# Designing a minibinder against a BlaI family transcriptional regulator

The target is a bacterial BlaI family transcriptional regulator.

Target sequence: MRNPITSLGGTEMEILRLVWSLERATAREVHAAMDHQVAYTTVATVIKNLAVKGYLSIERDGATYVYTPARPAEEVRGSLLTSVVDKVFGGSARTLIQTLAGHESLTETEQAEVRRLLDQLGAEPTASDE

Starting binder: SREEAMRLARRFYREMSDMLIDLANSEEVTPEMIARFYRKMAEYREEAQRLPGRVRRLMEILMKLFMFLFEALVEYIEEEAAAQ

Here is the predicted structure of the unmutated complex.
């Protein structure tokens, strides 16, 4: 068993992605969407822990807890991808782009453009973005 | 158009990032995971060919960056497994 590369495991990611897709979900709804691949009690525990970790907000709707995204999906995705880059390249996206530039003969302008694109892609789309 | 290119880039970024994150959470790299990544990359490469030349070049650089990261991650996981 190797050291984890990211802060979220596979089941946590699957549940988190389902809440992003459903936008507003109970643990029952998430469990049903997983086609019973994991026990309900596992889903209920993991989804609550995601809220404790700050990835989800929790509200009461009568007797039931409802979960919504607390952080934009693209922000979380970008953070996890950064963890992968940091672990694999021992540093930064700058190192990754510089290494690619050596292999692909990228101009300084192209390197700057790709950095800006990555920053845009890691940000939450606004209503004006299509 | 630029809007069409941005929509393609965002979909690419989302899907390929998810695949890299899933790979990073895996105990081992399987041939099925490798084949799926290359297949999706080829699909996006085909879609990108419809873009105007300037934005197509930028999309091509983005795709190469993700391919490079994928290959480095595979190597990292395999080296970690061999060290145990």
């Amino acid at each position: 068993m190797r050291n984890p590369i990211t802060s979220l495991g596979g089941t946590e990611m699957e549940i988190l992605r389902l809440v992003w897709s459903l936008e507003r979900a109970t643990a029952r709804e998430v469990h049903a969407a997983m086609d019973h691949q994991v026990a309900y009690t596992t889903v209920a525990t993991v989804i609550k822990n995601l809220a404790v970790k700050g990835y989800l907000s929790i509200e009461r709707d009568g007797a039931t807890y409802v979960y919504t995204p607390a952080r934009p999906a693209e922000e979380v995705r970008g953070s996890l991808l950064t963890s992968v880059v940091d672990k694999v390249f021992g540093g930064s996206a700058r190192t990754l782009i510089q290494t690619l530039a050596g292999h692909e003969s990228l101009t300084e302008t192209e390197q700057a453009e790709v950095r800006r694109l990555l920053d845009q892609l890691g940000a939450e789309p606004t209503a004006s973005d299509e | 158009s630029r809007e069409e290119a941005m929509r393609l880039a965002r979909r690419f970024y989302r899907e390929m990032s998810d695949m890299l994150i899933d790979l990073a959470n895996s105990e081992e790299v399987t041939p099925e995971m490798i084949a799926r990544f290359y297949r999706k990359m080829a699909e996006y490469r085909e879609e990108a060919q419809r873009l105007p030349g300037r934005v197509r070049r930028l999309m091509e650089i983005l795709m190469k960056l993700f391919m490079f990261l994928f290959e480095a991650l595979v190597e990292y996981i395999e080296e970690e497994a061999a060290a145990q």

All structures and outcomes here are computed predictions, and none has been checked by experiment.

## Step 1: R57P

R57P is predicted to be damaging. Arg57, on the binder's third helix, forms a salt bridge with the target's Glu110, whereas proline makes no lasting contact. Binder Lys64 also leaves target Glu104. Proline both removes the charge and deprives the helix of a backbone hydrogen bond, so either could explain the loss. The starting design remains the incumbent.

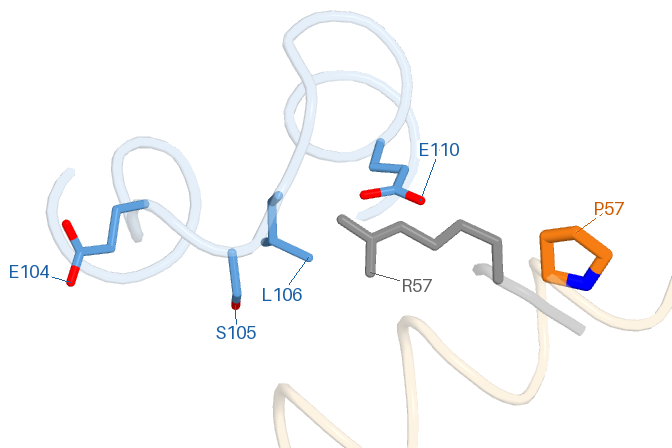
R57P near target Glu104 and Glu110, with the old side chain gray, the new one orange and target residues blue. Dashes in these pictures mark polar contacts in a single prediction; the description keeps to bonds found in a majority of the models.

## Step 2: R14S/L69K

With R14S/L69K, predicted affinity falls. On the binder's first helix, Arg14 lies against target Arg77 despite their like charges; serine only grazes it. Binder Leu69 sits among the target's Leu81, Val85 and Phe89, and lysine keeps Val85 but trades the others for Leu96. Burying a charge there is probably costly, although the pairing prevents a firm assignment. Neither mutation is kept.

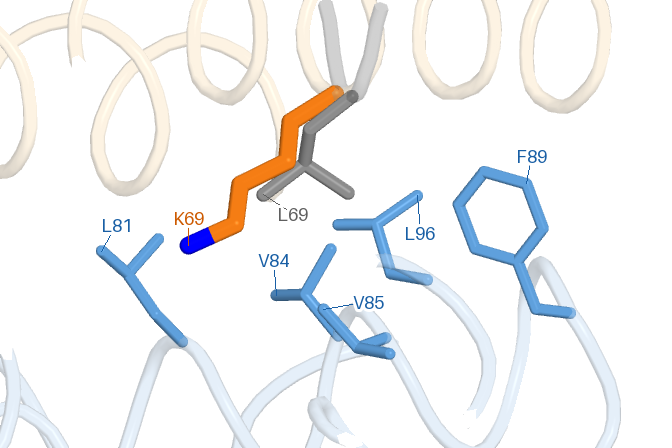
L69K with target Leu81, Val85, Phe89 and Leu96.

## Step 3: E27D/F68L

The E27D/F68L design ranks higher and becomes the incumbent. Binder residue 27, in a loop, only brushes the target's Met1 and Arg2 as either acid. On the third helix, Leu68 retains the phenylalanine's contacts with target Phe89, Leu96 and Thr99 and adds Leu100. A smaller, more flexible hydrophobe may fit this surface better, but neither mutation is tested alone.

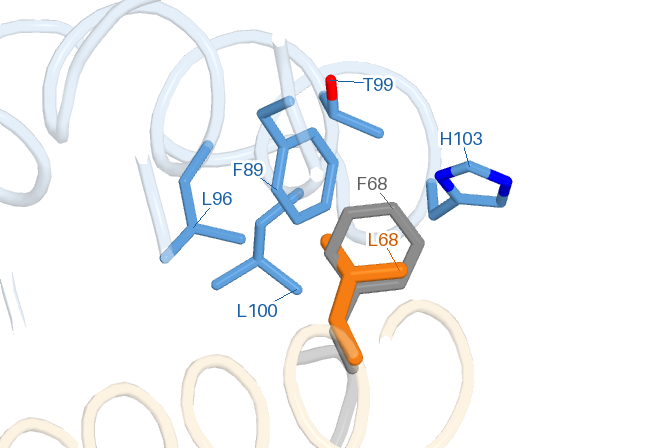
F68L with target Phe89, Leu96, Thr99 and Leu100.

## Step 4: L69I

L69I is computed to be favorable. In the incumbent, binder Leu69 touches target Val85 and Phe89; isoleucine keeps Val85 and exchanges Phe89 for Leu96. Nearby, binder Leu65 reaches target Leu118 and binder Ala72 reaches target Val88. Lysine also touched Val85 and Leu96, so the benefit probably lies in filling this site with a nonpolar side chain of suitable shape. Ile69 is carried forward.

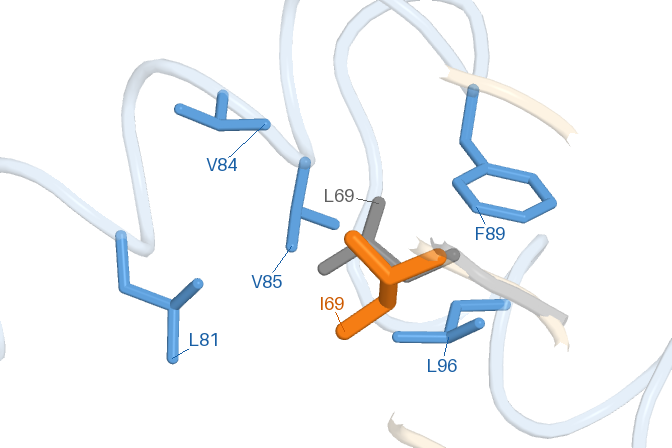
L69I with target Val85, Phe89 and Leu96.

## Step 5: R14Y/E80Q

The predicted effect of R14Y/E80Q is negative. Binder Arg14 now forms a salt bridge with target Glu74, which may offset its closeness to Arg77. Tyrosine still touches Glu74 but cannot pair with its charge. Late in the third helix, Gln80 lies against target Arg2 as the glutamate did, without the complementary charge. Both mutations may weaken electrostatic attraction, and both are dropped.

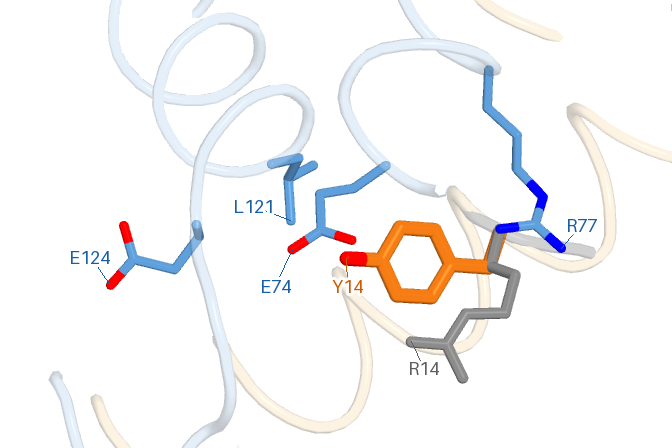
R14Y with target Glu74 and Arg77.

## Step 6: D18G

D18G sends predicted affinity sharply down. Asp18, on the binder's first helix, forms salt bridges with the target's Arg17 and Arg77, and glycine hardly reaches either. This single mutation makes a good case for an acid between those arginines, though glycine's tendency to loosen a helix may add to the penalty. Asp18 stays.

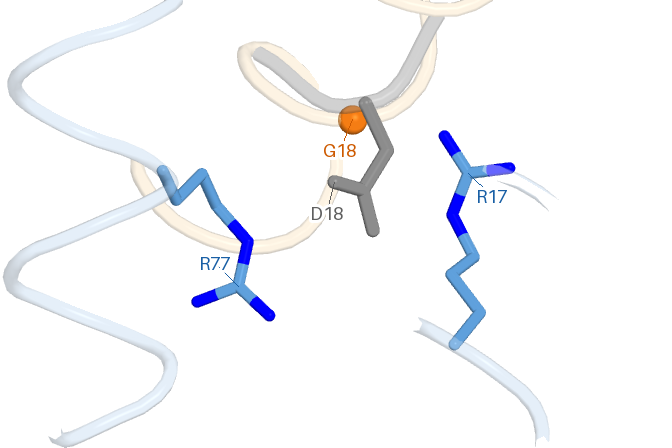
D18G with target Arg17 and Arg77.

## Step 7: L20Y/I21L

L20Y/I21L ranks lower than the incumbent. Both positions belong to the hydrophobic face of the binder's first helix. Leu20 rests against target Leu81, which tyrosine scarcely touches despite its size. Ile21 spans target Met13 and Leu80, while leucine keeps only Leu80. The original shapes seem to fit this patch better, and they are retained.

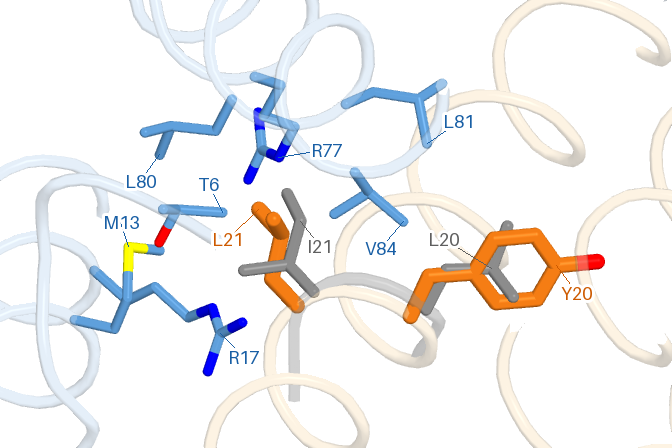
L20Y/I21L with target Met13, Leu80 and Leu81.

## Step 8: D22K/R57H

D22K/R57H is predicted to be severely damaging. Binder Asp22 pairs with target Arg17; lysine reverses the charge and loses the contact. Binder Arg57 by now bridges to target Glu104 and Glu110 and hydrogen-bonds to the Glu104 backbone, whereas the shorter, mostly neutral histidine just skims Glu110. Charge pairing disappears at two separate sites, a likely reason for the size of the drop. The pair is discarded.

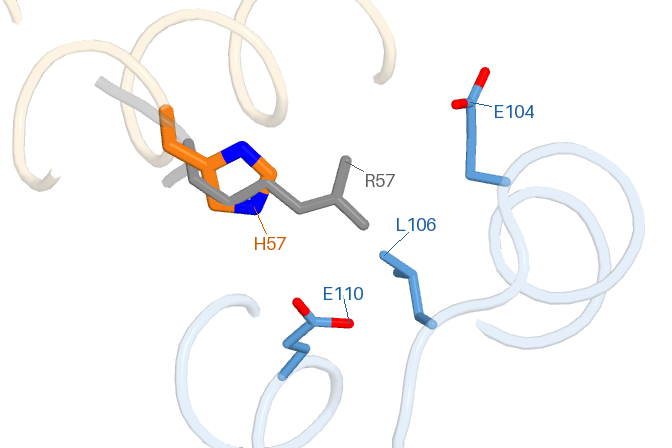
R57H with target Glu104 and Glu110.

## Step 9: R14K/A24L

For R14K/A24L, the predicted effect is strongly negative. Binder Lys14 stays beside target Arg77 but loses the salt bridge to Glu74. Ala24, at the end of the binder's first helix, nestles against target Ile5 while its backbone hydrogen-bonds to Arg2. Leucine gives up these contacts and meets Val84 instead, suggesting that bulk here displaces the target's N-terminal segment. The incumbent stands.

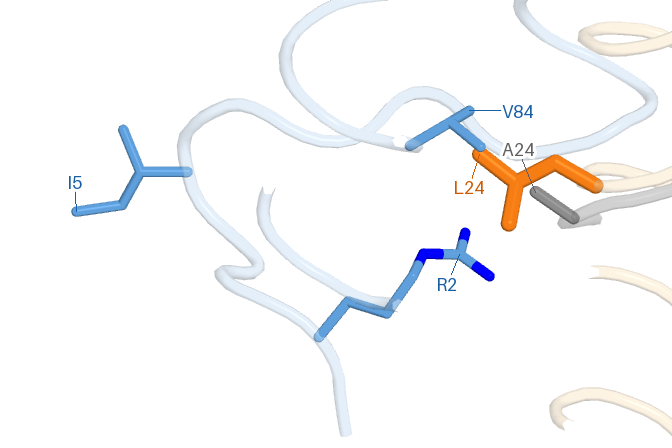
A24L with target Arg2, Ile5 and Val84.

## Step 10: M6F/R57A

Predicted affinity falls steeply with M6F/R57A. Met6, early in the binder's first helix, lies along target Leu117, Gln120 and Leu121, but the rigid phenylalanine finds no stable partner. Binder Ala57 likewise loses the arginine's hold on target Glu104 and Glu110. That fits the earlier replacements of Arg57, although the share due to each mutation is unknown. Neither is adopted.

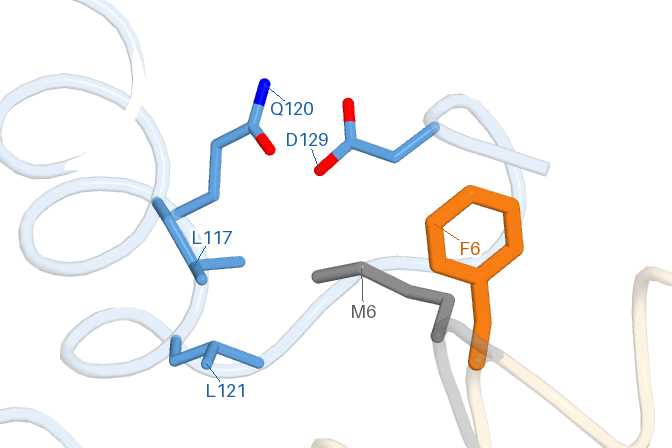
M6F with target Leu117, Gln120 and Leu121.

## Step 11: L58R/A72W

The L58R/A72W design ranks far lower. On the binder's third helix, Arg58 turns the leucine's contact with target Glu113 into a salt bridge, but also approaches the like-charged Arg116. Trp72 keeps the alanine's contacts with target Val88 and Phe89 and adds Thr99. These apparent gains coincide with binder Met6 leaving target Leu117, Gln120 and Leu121, so the larger side chains may disturb how the binder sits. Both are rejected.

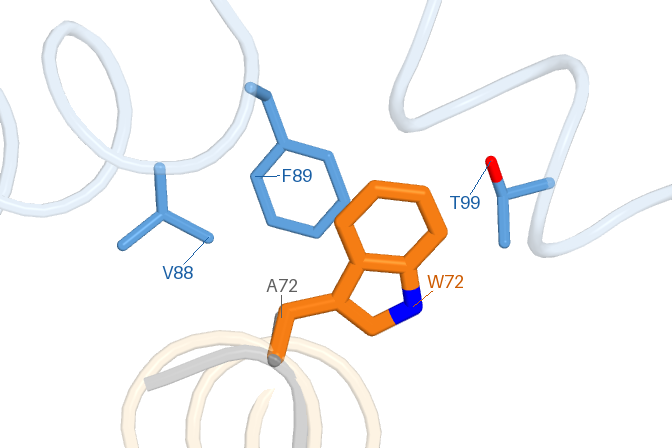
A72W with target Val88, Phe89 and Thr99.

## Step 12: R10N/L62I

R10N/L62I is computed to be unfavorable. From the first helix, binder Arg10 reaches the target's C-terminal region, hydrogen-bonding to the backbone of Gln120 and Ala123, touching Leu121 and Pro125, and pairing with Asp129. Asparagine, probably too short, keeps none of this. On the third helix, Ile62 retains the leucine's contact with target Leu117 but loses Leu121. Binder Met6 also disengages, and the incumbent is unchanged.

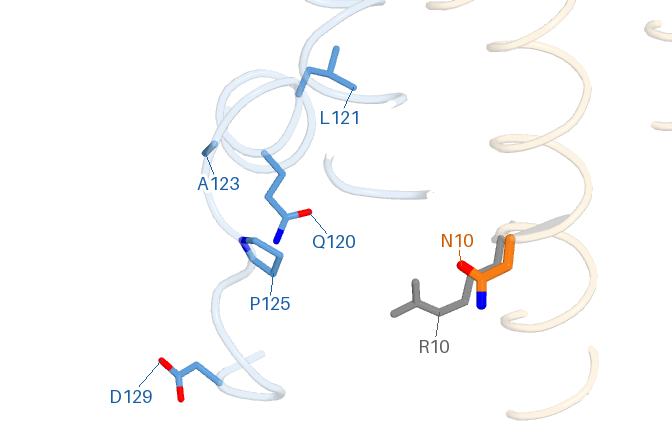
R10N with target Gln120, Leu121, Ala123, Pro125 and Asp129.

## Step 13: M6A/A24K

M6A/A24K brings a large fall in predicted affinity. Binder Ala6 no longer reaches the target's Leu117, Gln120 or Leu121. Binder Lys24 behaves as leucine did, touching target Val84 while losing Ile5 and the backbone hydrogen bond to Arg2. The first helix thus loses contacts at both ends, which plausibly accounts for the result. Met6 and Ala24 remain.

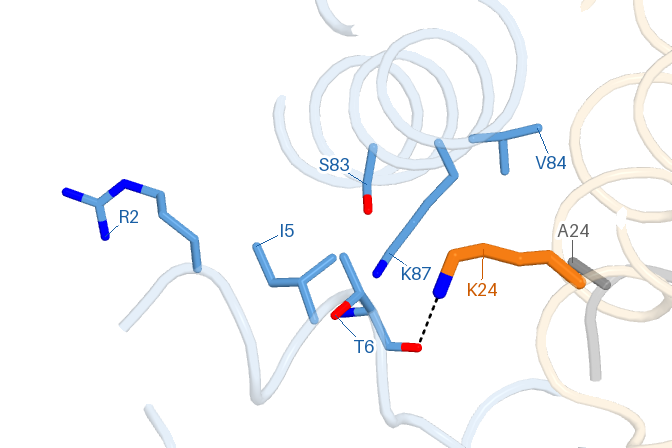
A24K with target Arg2, Ile5 and Val84.

## Step 14: I61L/I69E

The predicted effect of I61L/I69E is heavily negative. On the binder's third helix, Leu61 keeps the isoleucine's contacts with target Leu106 and Val114 and swaps Leu100 for Glu104. Binder Glu69 still touches target Val85 and Leu96, but presents a carboxylate to these hydrophobic side chains. The cost of stripping water from that charge is the likelier culprit, echoing lysine at this position. The pair is set aside.

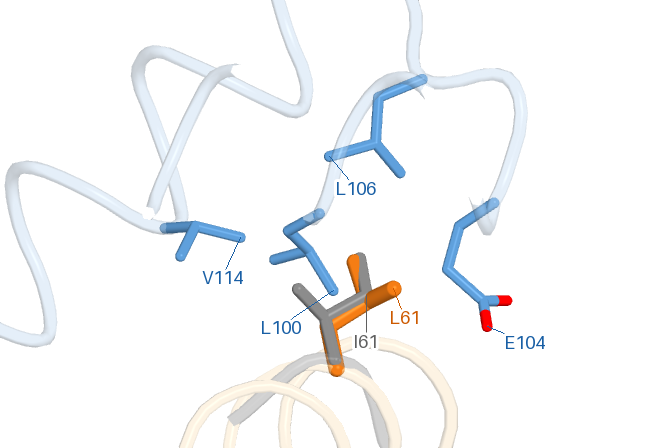
I61L with target Leu100, Glu104, Leu106 and Val114.

## Step 15: N25W/L62E

N25W/L62E is predicted to be tolerated, ranking about level with the incumbent. Binder Asn25 hydrogen-bonds to the backbone of target Leu8 and touches Gly9 and Gly10. Tryptophan loses the bond but spreads over Pro4, Leu8 and the glycines. Binder Glu62 gives up target Leu117 and Leu121, and binder Met6 loses its contacts too. A gain may be masking a loss, but the contacts cannot settle that. Neither mutation is carried forward.

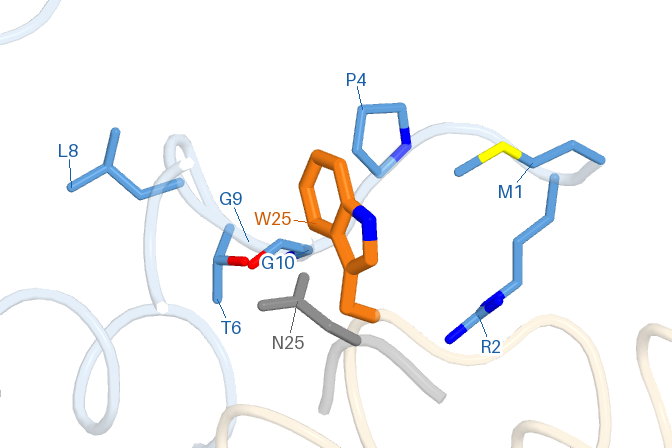
N25W with target Pro4, Leu8, Gly9 and Gly10.

## Step 16: A9S/A24R

A9S/A24R is computed to be highly unfavorable. Ser9, on the binder's first helix, preserves the alanine's contact with target Leu121. Binder Arg24 hydrogen-bonds to target Ser7 and touches Val84, but comes near the like-charged Lys87 and loses Arg2 and Ile5. Leucine, lysine and arginine have now all shed the same contacts in much poorer designs, which points to size, though each came with another mutation. Both alanines stay.

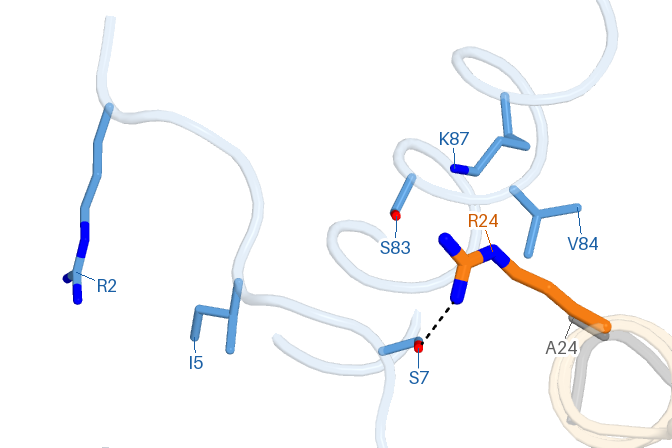
A24R with target Arg2, Ile5, Ser7, Val84 and Lys87.

## Step 17: I61L/L65A

I61L/L65A is predicted to be advantageous and becomes the incumbent. Binder Leu61 again meets target Glu104, Leu106 and Val114. One helical turn along, Leu65 had contacted target Leu96, Leu100 and Leu118, while alanine only brushes the first two. Meanwhile binder Leu58 gains target Val114 and Leu117, and binder Lys64 gains His103. Removing bulk may let the helix settle differently, but neither mutation can be credited alone. The result also strengthens the case against Glu69 in step 14.

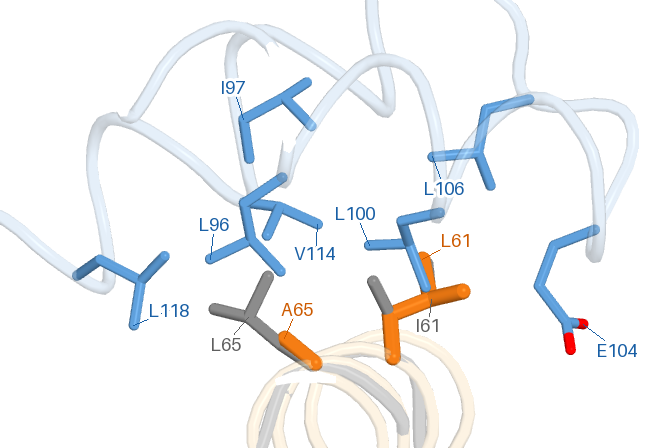
I61L/L65A with target Leu96, Leu100, Glu104, Leu106, Val114 and Leu118.

## Step 18: R45E

R45E leaves predicted affinity essentially unchanged. Position 45 lies on the binder's second helix, and neither arginine nor glutamate makes steady contact with the target. That probably explains why a charge reversal matters so little here. The incumbent keeps Arg45.

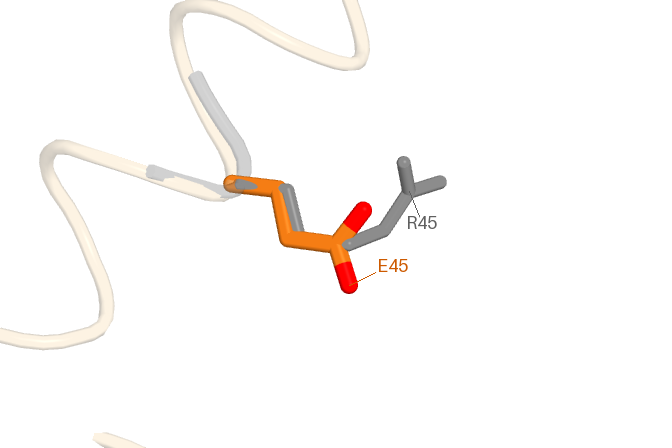
R45E, with no target residue close enough to be drawn.

## The final design

The best design is the incumbent from step 17, carrying E27D/I61L/L65A/F68L/L69I. It ranks far higher than the start, and its interface is predicted with confidence.

Final binder: SREEAMRLARRFYREMSDMLIDLANSDEVTPEMIARFYRKMAEYREEAQRLPGRVRRLMELLMKAFMLIFEALVEYIEEEAAAQ

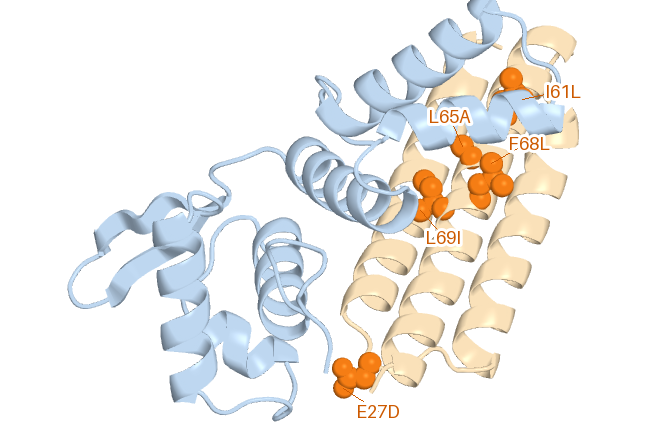
The final complex, with the target pale blue, the binder pale orange and side chains that differ from the start as orange spheres.

## What this target wants from a binder

The predictions favor a hydrophobic face built from the binder's first and third helices. Leu20 and Ile21 cover the target's Met13, Leu80 and Leu81, while Met6, Ala9, Tyr13, Leu58 and Leu62 meet the stretch from Val114 to Leu121. Along the third helix, moderate aliphatic side chains fare best: Ile69 against target Val85 and Leu96, Leu68 against Leu96 and Leu100, and Leu61 together with a small Ala65. Only the gain from Ile69 is shown by a single mutation.

Around this face, the predictions favor complementary charges. The clearest is binder Asp18 between target Arg17 and Arg77, with Asp22 also pairing with Arg17 and binder Arg57 with target Glu110. Binder Arg10 and Arg14 look worth keeping, on evidence from paired mutations only. Position 24 appears to need a small side chain so that its backbone can reach target Arg2.

The computed outcomes argue against a charge of either sign at binder position 69, bulk at 24, glycine at 18, proline at 57, and enlarging 58 and 72 together. Larger side chains can add contacts while predicted affinity falls, so the fit of the whole helical face seems to matter more than the reach of any one residue.